# Recognition of a flavin reductase family protein by a minibinder

The target is a flavin reductase family protein from a Micrarchaeota archaeon: MEKPYHLLYPMRVVLVSARYEGKESIMPAAWCFPLSSDPPMFGVAIAKKRFTYSLIHKSKAFAINLASPDMQEGVLLCGSKSGRDSDKFAATGWKREEGKKTVLVGEAPASIECEVEKEIEAGDHVVFVGKAINVVKRGDAKGIYQSGGTEFIGL

The starting design is a 69-residue minibinder: MLTAEERVERYLRRAKGNDVLIEFFKEQGVDFSLLTEEDVRQALNDSQGELNFEDTAEALREIARRKRQ

Predicted structure:
Amino acid sequence: MEKPYHLLYPMRVVLVSARYEGKESIMPAAWCFPLSSDPPMFGVAIAKKRFTYSLIHKSKAFAINLASPDMQEGVLLCGSKSGRDSDKFAATGWKREEGKKTVLVGEAPASIECEVEKEIEAGDHVVFVGKAINVVKRGDAKGIYQSGGTEFIGL
Amino acid sequence: MLTAEERVERYLRRAKGNDVLIEFFKEQGVDFSLLTEEDVRQALNDSQGELNFEDTAEALREIARRKRQ
């Protein structure tokens, strides 16, 4: 059965990172979007059942880490494990970088660290609306875009 | 002639890095011998923006469970 949101493919994949009381998560997400230019604000839709949801809800912070094609195996690893049960940085070999309020993925070509301003319920997901508080650019690289279930293209 | 399991694994390996998913699904108790390529494609296409493969593994286990009946 075709889902309506498949019509929006290809969609850029990012890695959402969060931390609360020493617990961390890195979660791949394709439902991430800019919402405001001034101030810079971003939204990410996350199901309430995800461990990452609980970390963001409690910490009021998250980071959007861009993913490059050389990170694709790590993206799949992050989608295959819960941060509740696994250390995603250890599993991927990615380095922690300390942000102002949360953890960043050091291998990411760029990270946008956000402070949550509001949460909007949207069916089975919540949109975290975040204001950018820290932007780190580490290099230029192609993105990863979801074109199917586990089908990706680099642009 | 490929077995059911071999067909599923070949399907998954069509994309770079998907050996990670094969290992994960096996760890989660997914019995590939009871599944078809179509079962796997449909389960992967039902993901909801978070690329969460725990949900996919649960769906595939349920499909395999029903086929044992």
């Amino acid at each position: 059965m075709e889902k309506p949101y498949h019509l929006l493919y290809p969609m850029r994949v990012v890695l959402v990172s969060a931390r609360y009381e020493g617990k961390e998560s890195i979660m791949p997400a394709a439902w991430c979007f800019p919402l405001s230019s001034d101030p810079p604000m971003f939204g990410v839709a996350i199901a309430k059942k995800r461990f990452t949801y609980s970390l963001i809800h409690k910490s009021k912070a998250f980071a959007i880490n861009l993913a490059s094609p050389d990170m694709q195996e790590g993206v799949l690893l992050c989608g295959s494990k819960s941060g509740r049960d696994s250390d995603k940085f250890a599993a991927t070999g990615w380095k922690r970088e300390e942000g102002k309020k949360t953890v960043l993925v050091g291998e990411a070509p760029a990270s946008i660290e956000c402070e949550v301003e509001k949460e909007i319920e949207a069916g089975d997901h919540v949109v975290f609306v975040g204001k950018a508080i820290n932007v780190v650019k580490r290099g230029d690289a192609k993105g990863i875009y979801q074109s199917g279930g586990t089908e990706f293209i680099g642009l | 002639m490929l077995t059911a399991e071999e067909r599923v694994e070949r399907y998954l390996r069509r994309a770079k890095g998907n050996d990670v998913l094969i290992e994960f699904f096996k760890e989660q108790g997914v019995d590939f011998s009871l599944l078809t390529e179509e079962d796997v494609r449909q389960a992967l296409n039902d993901s909801q923006g978070e690329l969460n493969f725990e949900d996919t593994a649960e769906a595939l286990r349920e499909i395999a469970r029903r086929k044992r009946q």

At the site, a binder loop spanning Asp46 to Asn52 runs along target Met27 to Ala30, within reach of target Tyr5, Arg50 and His125. Binder helices cover a neighboring surface formed by target Leu76, Gly79, Ser80 and Thr150.

All structures and outcomes here are predictions from models, untested by experiment. Each design is made from, and compared with, the best one so far, called the reference.

## 1. Asp46 to Glu and Glu50 to Leu

Mutating Asp46 to Glu and Glu50 to Leu gives a poorer predicted binder. Binder Glu50 forms a salt bridge with target Arg50 and hydrogen bonds with target His125 and the Ala47 backbone. Leucine instead rests against target Trp31, reaching Arg50 through a backbone hydrogen bond. Binder residue 46 only grazes the target in either form, so a bulky hydrocarbon in a polar site is the likelier cause.

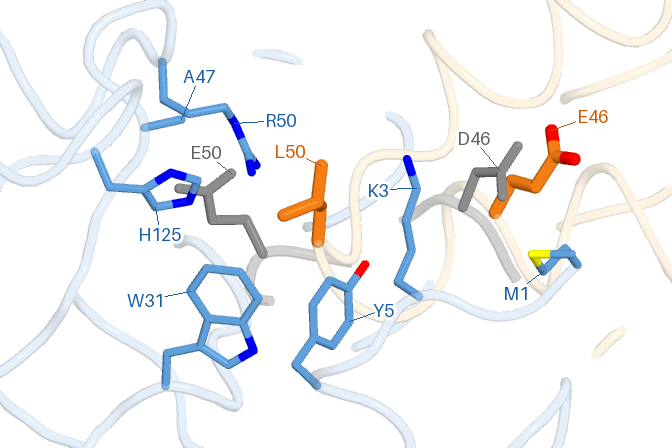
Glu50 to Leu and Asp46 to Glu, with old side chains gray, new ones orange, and target residues, including Lys3, Trp31 and Arg50, blue. These views use one predicted model apiece and draw its polar contacts as dashes; the discussion ignores those that don't recur across predictions.

## 2. Glu27 to Asp and Leu51 to Gln

With Glu27 to Asp and Leu51 to Gln, the design is a poorer predicted binder. Binder Leu51 nestles among target Val13, Pro28, Gln146 and Phe152. Glutamine hydrogen-bonds to Gln146 and the Pro28 backbone but leaves Val13 and Phe152. Since binder residue 27 has no lasting target contact, the result suggests that new hydrogen bonds do not repay the lost hydrophobic packing.

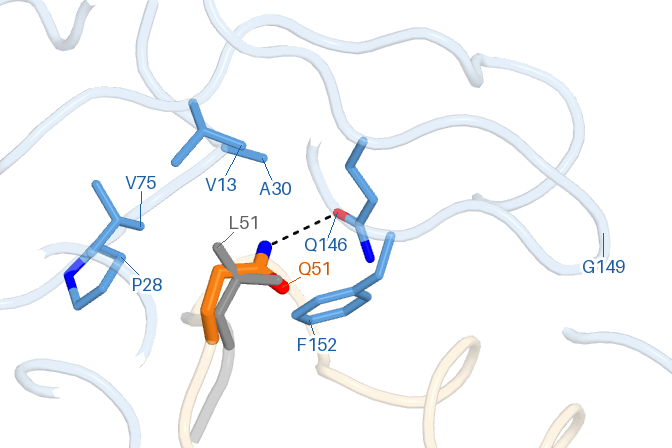
Leu51 to Gln among target Val13, Pro28, Gln146 and Phe152.

## 3. Glu50 to Arg

On its own, Glu50 to Arg makes a poorer predicted binder. The arginine lies against target Trp31, abandoning the glutamate's contacts with target Met27, Ala47, Arg50 and His125. A long cation probably fits badly here, especially beside the target's own positive Arg50.

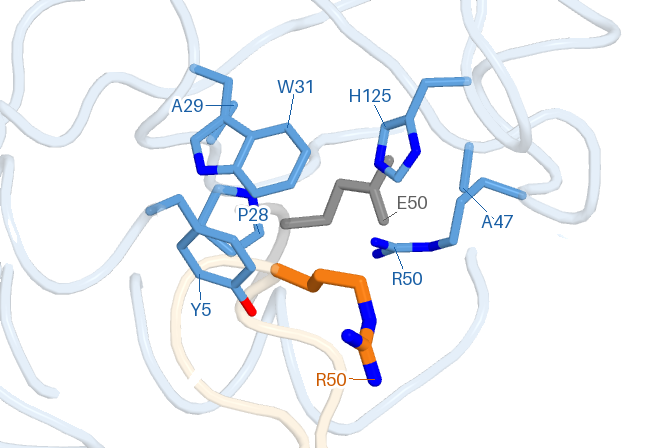
Glu50 to Arg with target Trp31, Ala47, Arg50 and His125.

## 4. Leu21 to Ser and Phe53 to Gln

Leu21 to Ser and Phe53 to Gln together yield a much poorer predicted binder. In the reference, both residues lean on target Thr150, and Phe53 also covers target Leu76, Gly79 and Ser80. The mutant cannot be placed reliably on the target. Polar replacements plausibly disrupt a shared hydrophobic patch, though their separate effects are unknown.

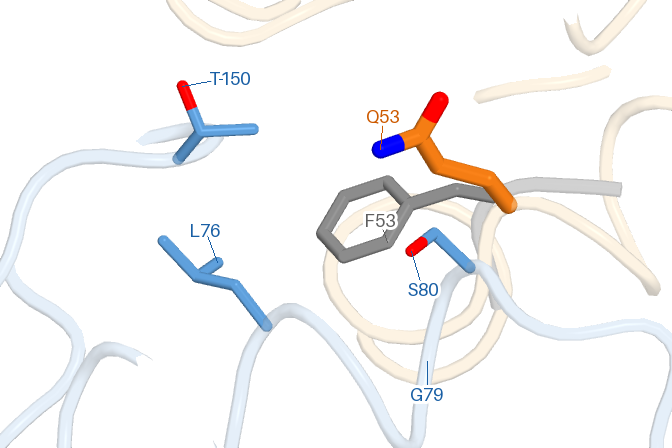
Phe53 to Gln with target Leu76, Gly79, Ser80 and Thr150.

## 5. Glu27 to Asp

Glu27 to Asp alone gives a comparable predicted binder, and the reference stands. Neither acid holds a contact with the target, although binder Gln48 loses its backbone hydrogen bond to target His125. This points to Leu51 to Gln as the harmful mutation in design 2.

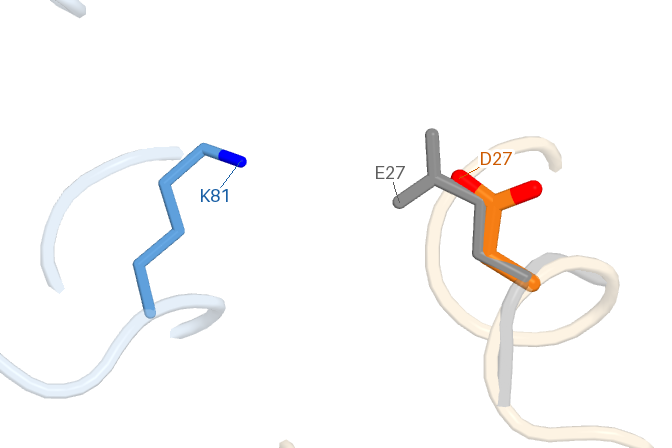
Glu27 to Asp, shown with target Lys81.

## 6. Met1 to Gln and Asn45 to Asp

Changing binder Met1 to Gln and Asn45 to Asp leaves an equivalent predicted binder, so neither mutation is kept. Residue 1 makes no persistent target contact. Aspartate at 45 retains the backbone hydrogen bond to target His6 and packs against that residue, but lacks the amide that donates to the target Gly149 backbone. That bond appears dispensable.

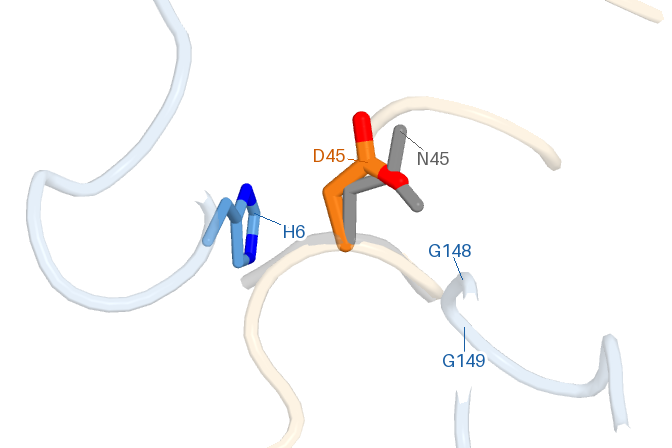
Asn45 to Asp with target His6, Gly148 and Gly149.

## 7. Arg14 to Phe and Leu21 to Ala

The pairing of Arg14 to Phe with Leu21 to Ala is a much poorer predicted binder. It removes the charge that pairs with target Glu151 and trims the side chain resting on target Thr150. No dependable bound arrangement emerges. Leu21 is also replaced in design 4, which hints at its importance without isolating it.

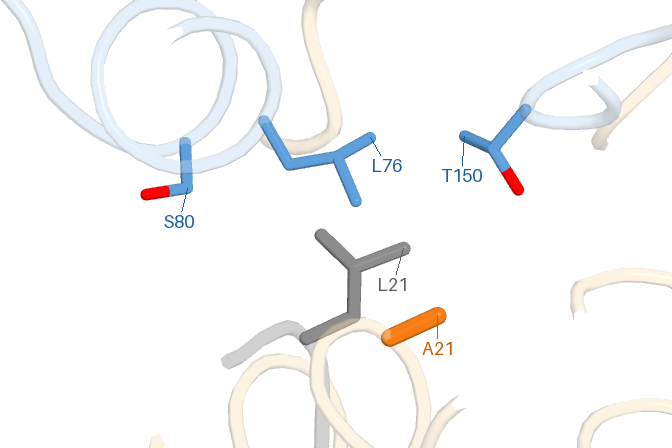
Leu21 to Ala with target Leu76, Ser80 and Thr150.

## 8. Leu44 to Lys and Glu50 to Arg

Leu44 to Lys combined with Glu50 to Arg produces a poorer predicted binder. Binder Leu44 normally sits against target Thr150, while Glu50 pairs with target Arg50; the mutant's contacts are too uncertain to describe. Because Glu50 to Arg is unfavorable alone, the lysine's effect remains unresolved.

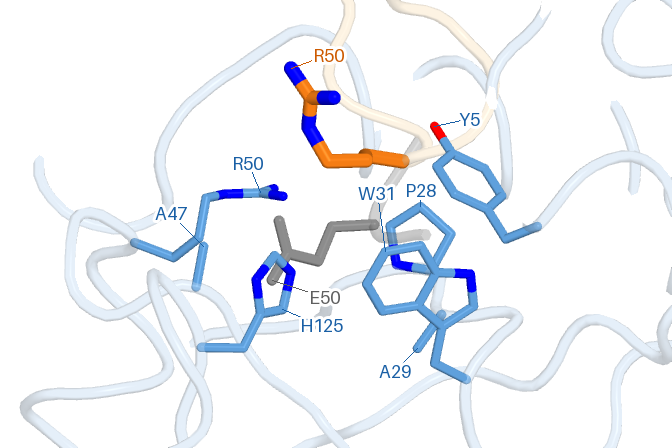
Glu50 to Arg amid target Trp31, Ala47, Arg50 and His125.

## 9. Gly49 to Met and Phe53 to Leu

A design carrying Gly49 to Met and Phe53 to Leu is a much poorer predicted binder. In the reference, Gly49 and Phe53 bond backbone to backbone with target Ala30 and Gly79, respectively. Methionine may crowd the close approach to Ala30, and leucine may fill the aromatic ring's space incompletely. With no trustworthy placement of the mutant, both explanations stay open.

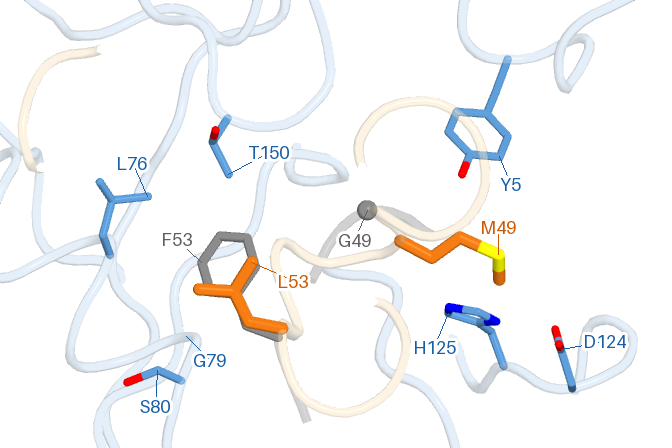
Phe53 to Leu and Gly49 to Met with target Tyr5, Leu76, Gly79 and His125.

## 10. Gln42 to Glu and Gln48 to Pro

Gln42 to Glu with Gln48 to Pro gives a better predicted binder, and both mutations pass into the new reference. Residue 42 gives up its hydrogen bond to the backbone of target Met1. Proline at 48 trades packing on target His125 for packing on target Tyr5 and Trp31, while keeping the backbone hydrogen bond to His125. Binder Leu51 gains a backbone bond with target Pro28.

Proline sits well against aromatic rings and restricts loop motion. It is therefore the likelier source of the gain, although neither mutation is examined alone.

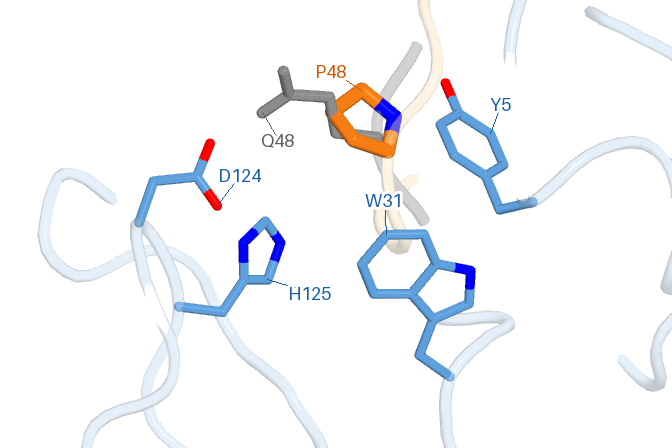
Gln48 to Pro with target Tyr5, Trp31, Asp124 and His125.

## 11. Ala15 to Pro

After Ala15 to Pro, the design is neither a better nor a poorer predicted binder, and alanine stays. Alanine brushes target Thr150; proline also brushes target Gln72. Binder Lys16 exchanges its backbone hydrogen bond to Gln72 for packing, and binder Asn18 loses its bond to Thr150, with little apparent net cost.

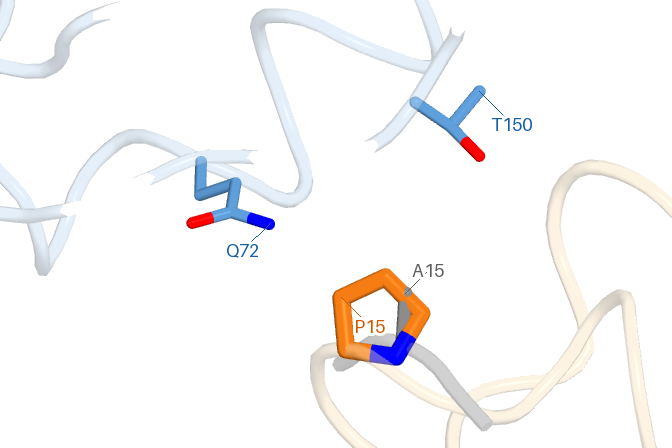
Ala15 to Pro with target Gln72 and Thr150.

## 12. Glu27 to Lys

The charge reversal Glu27 to Lys gives a similar predicted binder and is not retained. Neither side chain engages the target steadily. As in design 5, this position seems to contribute little to recognition.

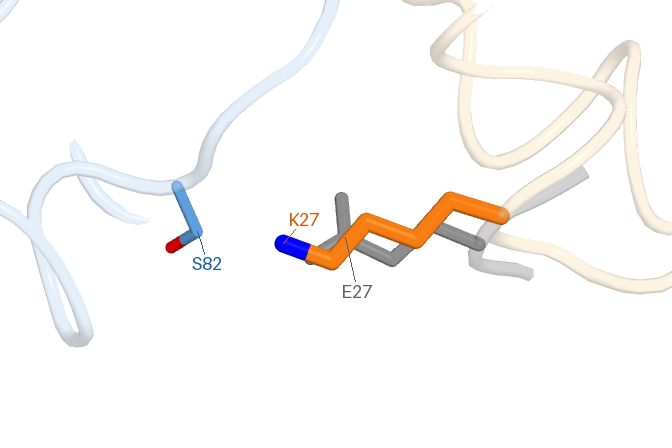
Glu27 to Lys, shown with target Ser82.

## 13. Ser47 to Gln and Glu50 to Ser

Ser47 to Gln plus Glu50 to Ser makes a comparable predicted binder, leaving the reference unchanged. Residue 47 keeps its backbone hydrogen bond to target Tyr5. Serine at 50 still touches target Met27 but loses the glutamate's salt bridge and hydrogen bonds, while binder Gly49 gains a backbone bond with target Trp31. The salt bridge thus seems expendable in this setting. A small polar residue may be accommodated where leucine and arginine are not.

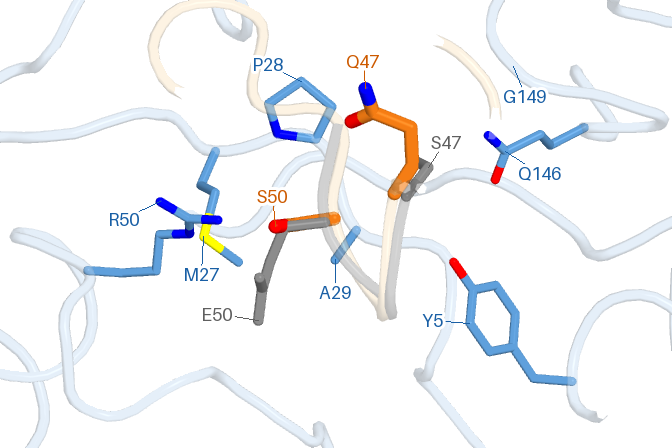
Glu50 to Ser and Ser47 to Gln with target Tyr5, Met27 and Arg50.

## 14. Pro48 to Met and Asn52 to Ile

Introducing Pro48 to Met and Asn52 to Ile results in a poorer predicted binder. Methionine lies against target His125, as the original glutamine does, and forfeits target Tyr5 and Trp31. Isoleucine still touches target Arg50, but its side chain cannot hydrogen-bond. The backbone bond between binder Leu51 and target Pro28 also disappears, consistent with proline organizing the loop, though either mutation could be responsible.

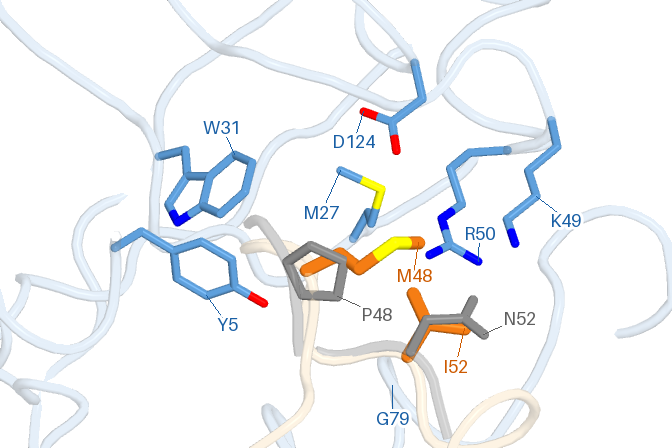
Pro48 to Met and Asn52 to Ile with target Tyr5, Trp31 and Arg50.

## 15. Ser47 to Gln and Asn52 to Asp

With Ser47 to Gln and Asn52 to Asp, the design is an equivalent predicted binder and is set aside. Residue 47 again preserves its backbone bond, and aspartate turns the hydrogen bond with target Arg50 into a salt bridge. Binder Pro48, however, loses its packing on target Tyr5 and its bond to target His125, which may offset any electrostatic benefit.

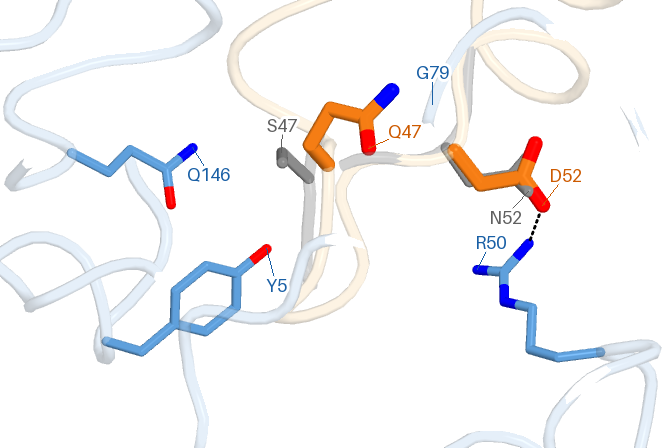
Asn52 to Asp and Ser47 to Gln with target Tyr5 and Arg50.

## 16. Asn18 to Gly

Asn18 to Gly gives a much better predicted binder, which becomes the reference. Asparagine hydrogen-bonds to target Thr150, whereas glycine merely skims target Leu76. Binder Lys16 now packs against target Gln72 and bonds to the backbone of target Pro69, while binder Arg14 loses its salt bridge with target Glu151. Removing the side chain may let the start of the second helix settle more favorably, but the contacts alone do not explain so large a gain.

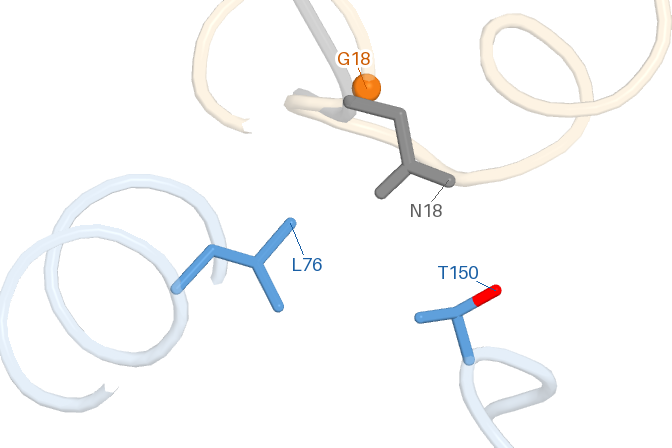
Asn18 to Gly with target Leu76 and Thr150.

## What the target asks of a binder

Design 16 is the best overall and a much better predicted binder than the starting design. It carries Asn18 to Gly, Gln42 to Glu and Gln48 to Pro: MLTAEERVERYLRRAKGGDVLIEFFKEQGVDFSLLTEEDVREALNDSPGELNFEDTAEALREIARRKRQ

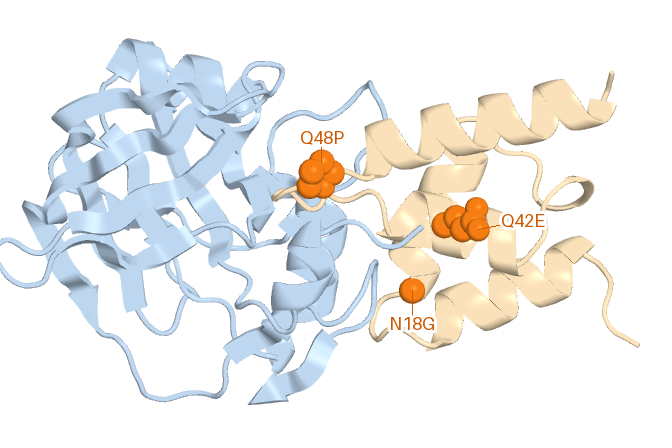
The whole final complex, with the target pale blue, the binder pale orange and the side chains that differ from the start as orange spheres.

The predictions favor a binder loop held close by backbone hydrogen bonds. Proline at 48 meets target Tyr5 and Trp31, glycine at 49 approaches target Ala30, and leucine at 51 fills the hydrophobic site of target Val13, Pro28 and Phe152. Near target Lys49 and Arg50, acidic or small polar residues are preferred: Glu or Ser at 50, Asn or Asp at 52, and the unvaried Asp55.

On the binder helices, the predictions favor keeping hydrophobic Leu21, Leu44 and Phe53 around target Thr150, with Val20 and Phe24 extending the contact, although none of these is tested alone. Glycine at 18, near Lys16, brings the clearest gain from a single mutation. Binder positions 1, 15, 27, 45 and 47 tolerate the substitutions tried.

The models disfavor arginine at 50, and probably leucine there and glutamine at 51. The largest predicted losses come from paired mutations that include Leu21 or Phe53, so shrinking these residues or making them polar is best avoided.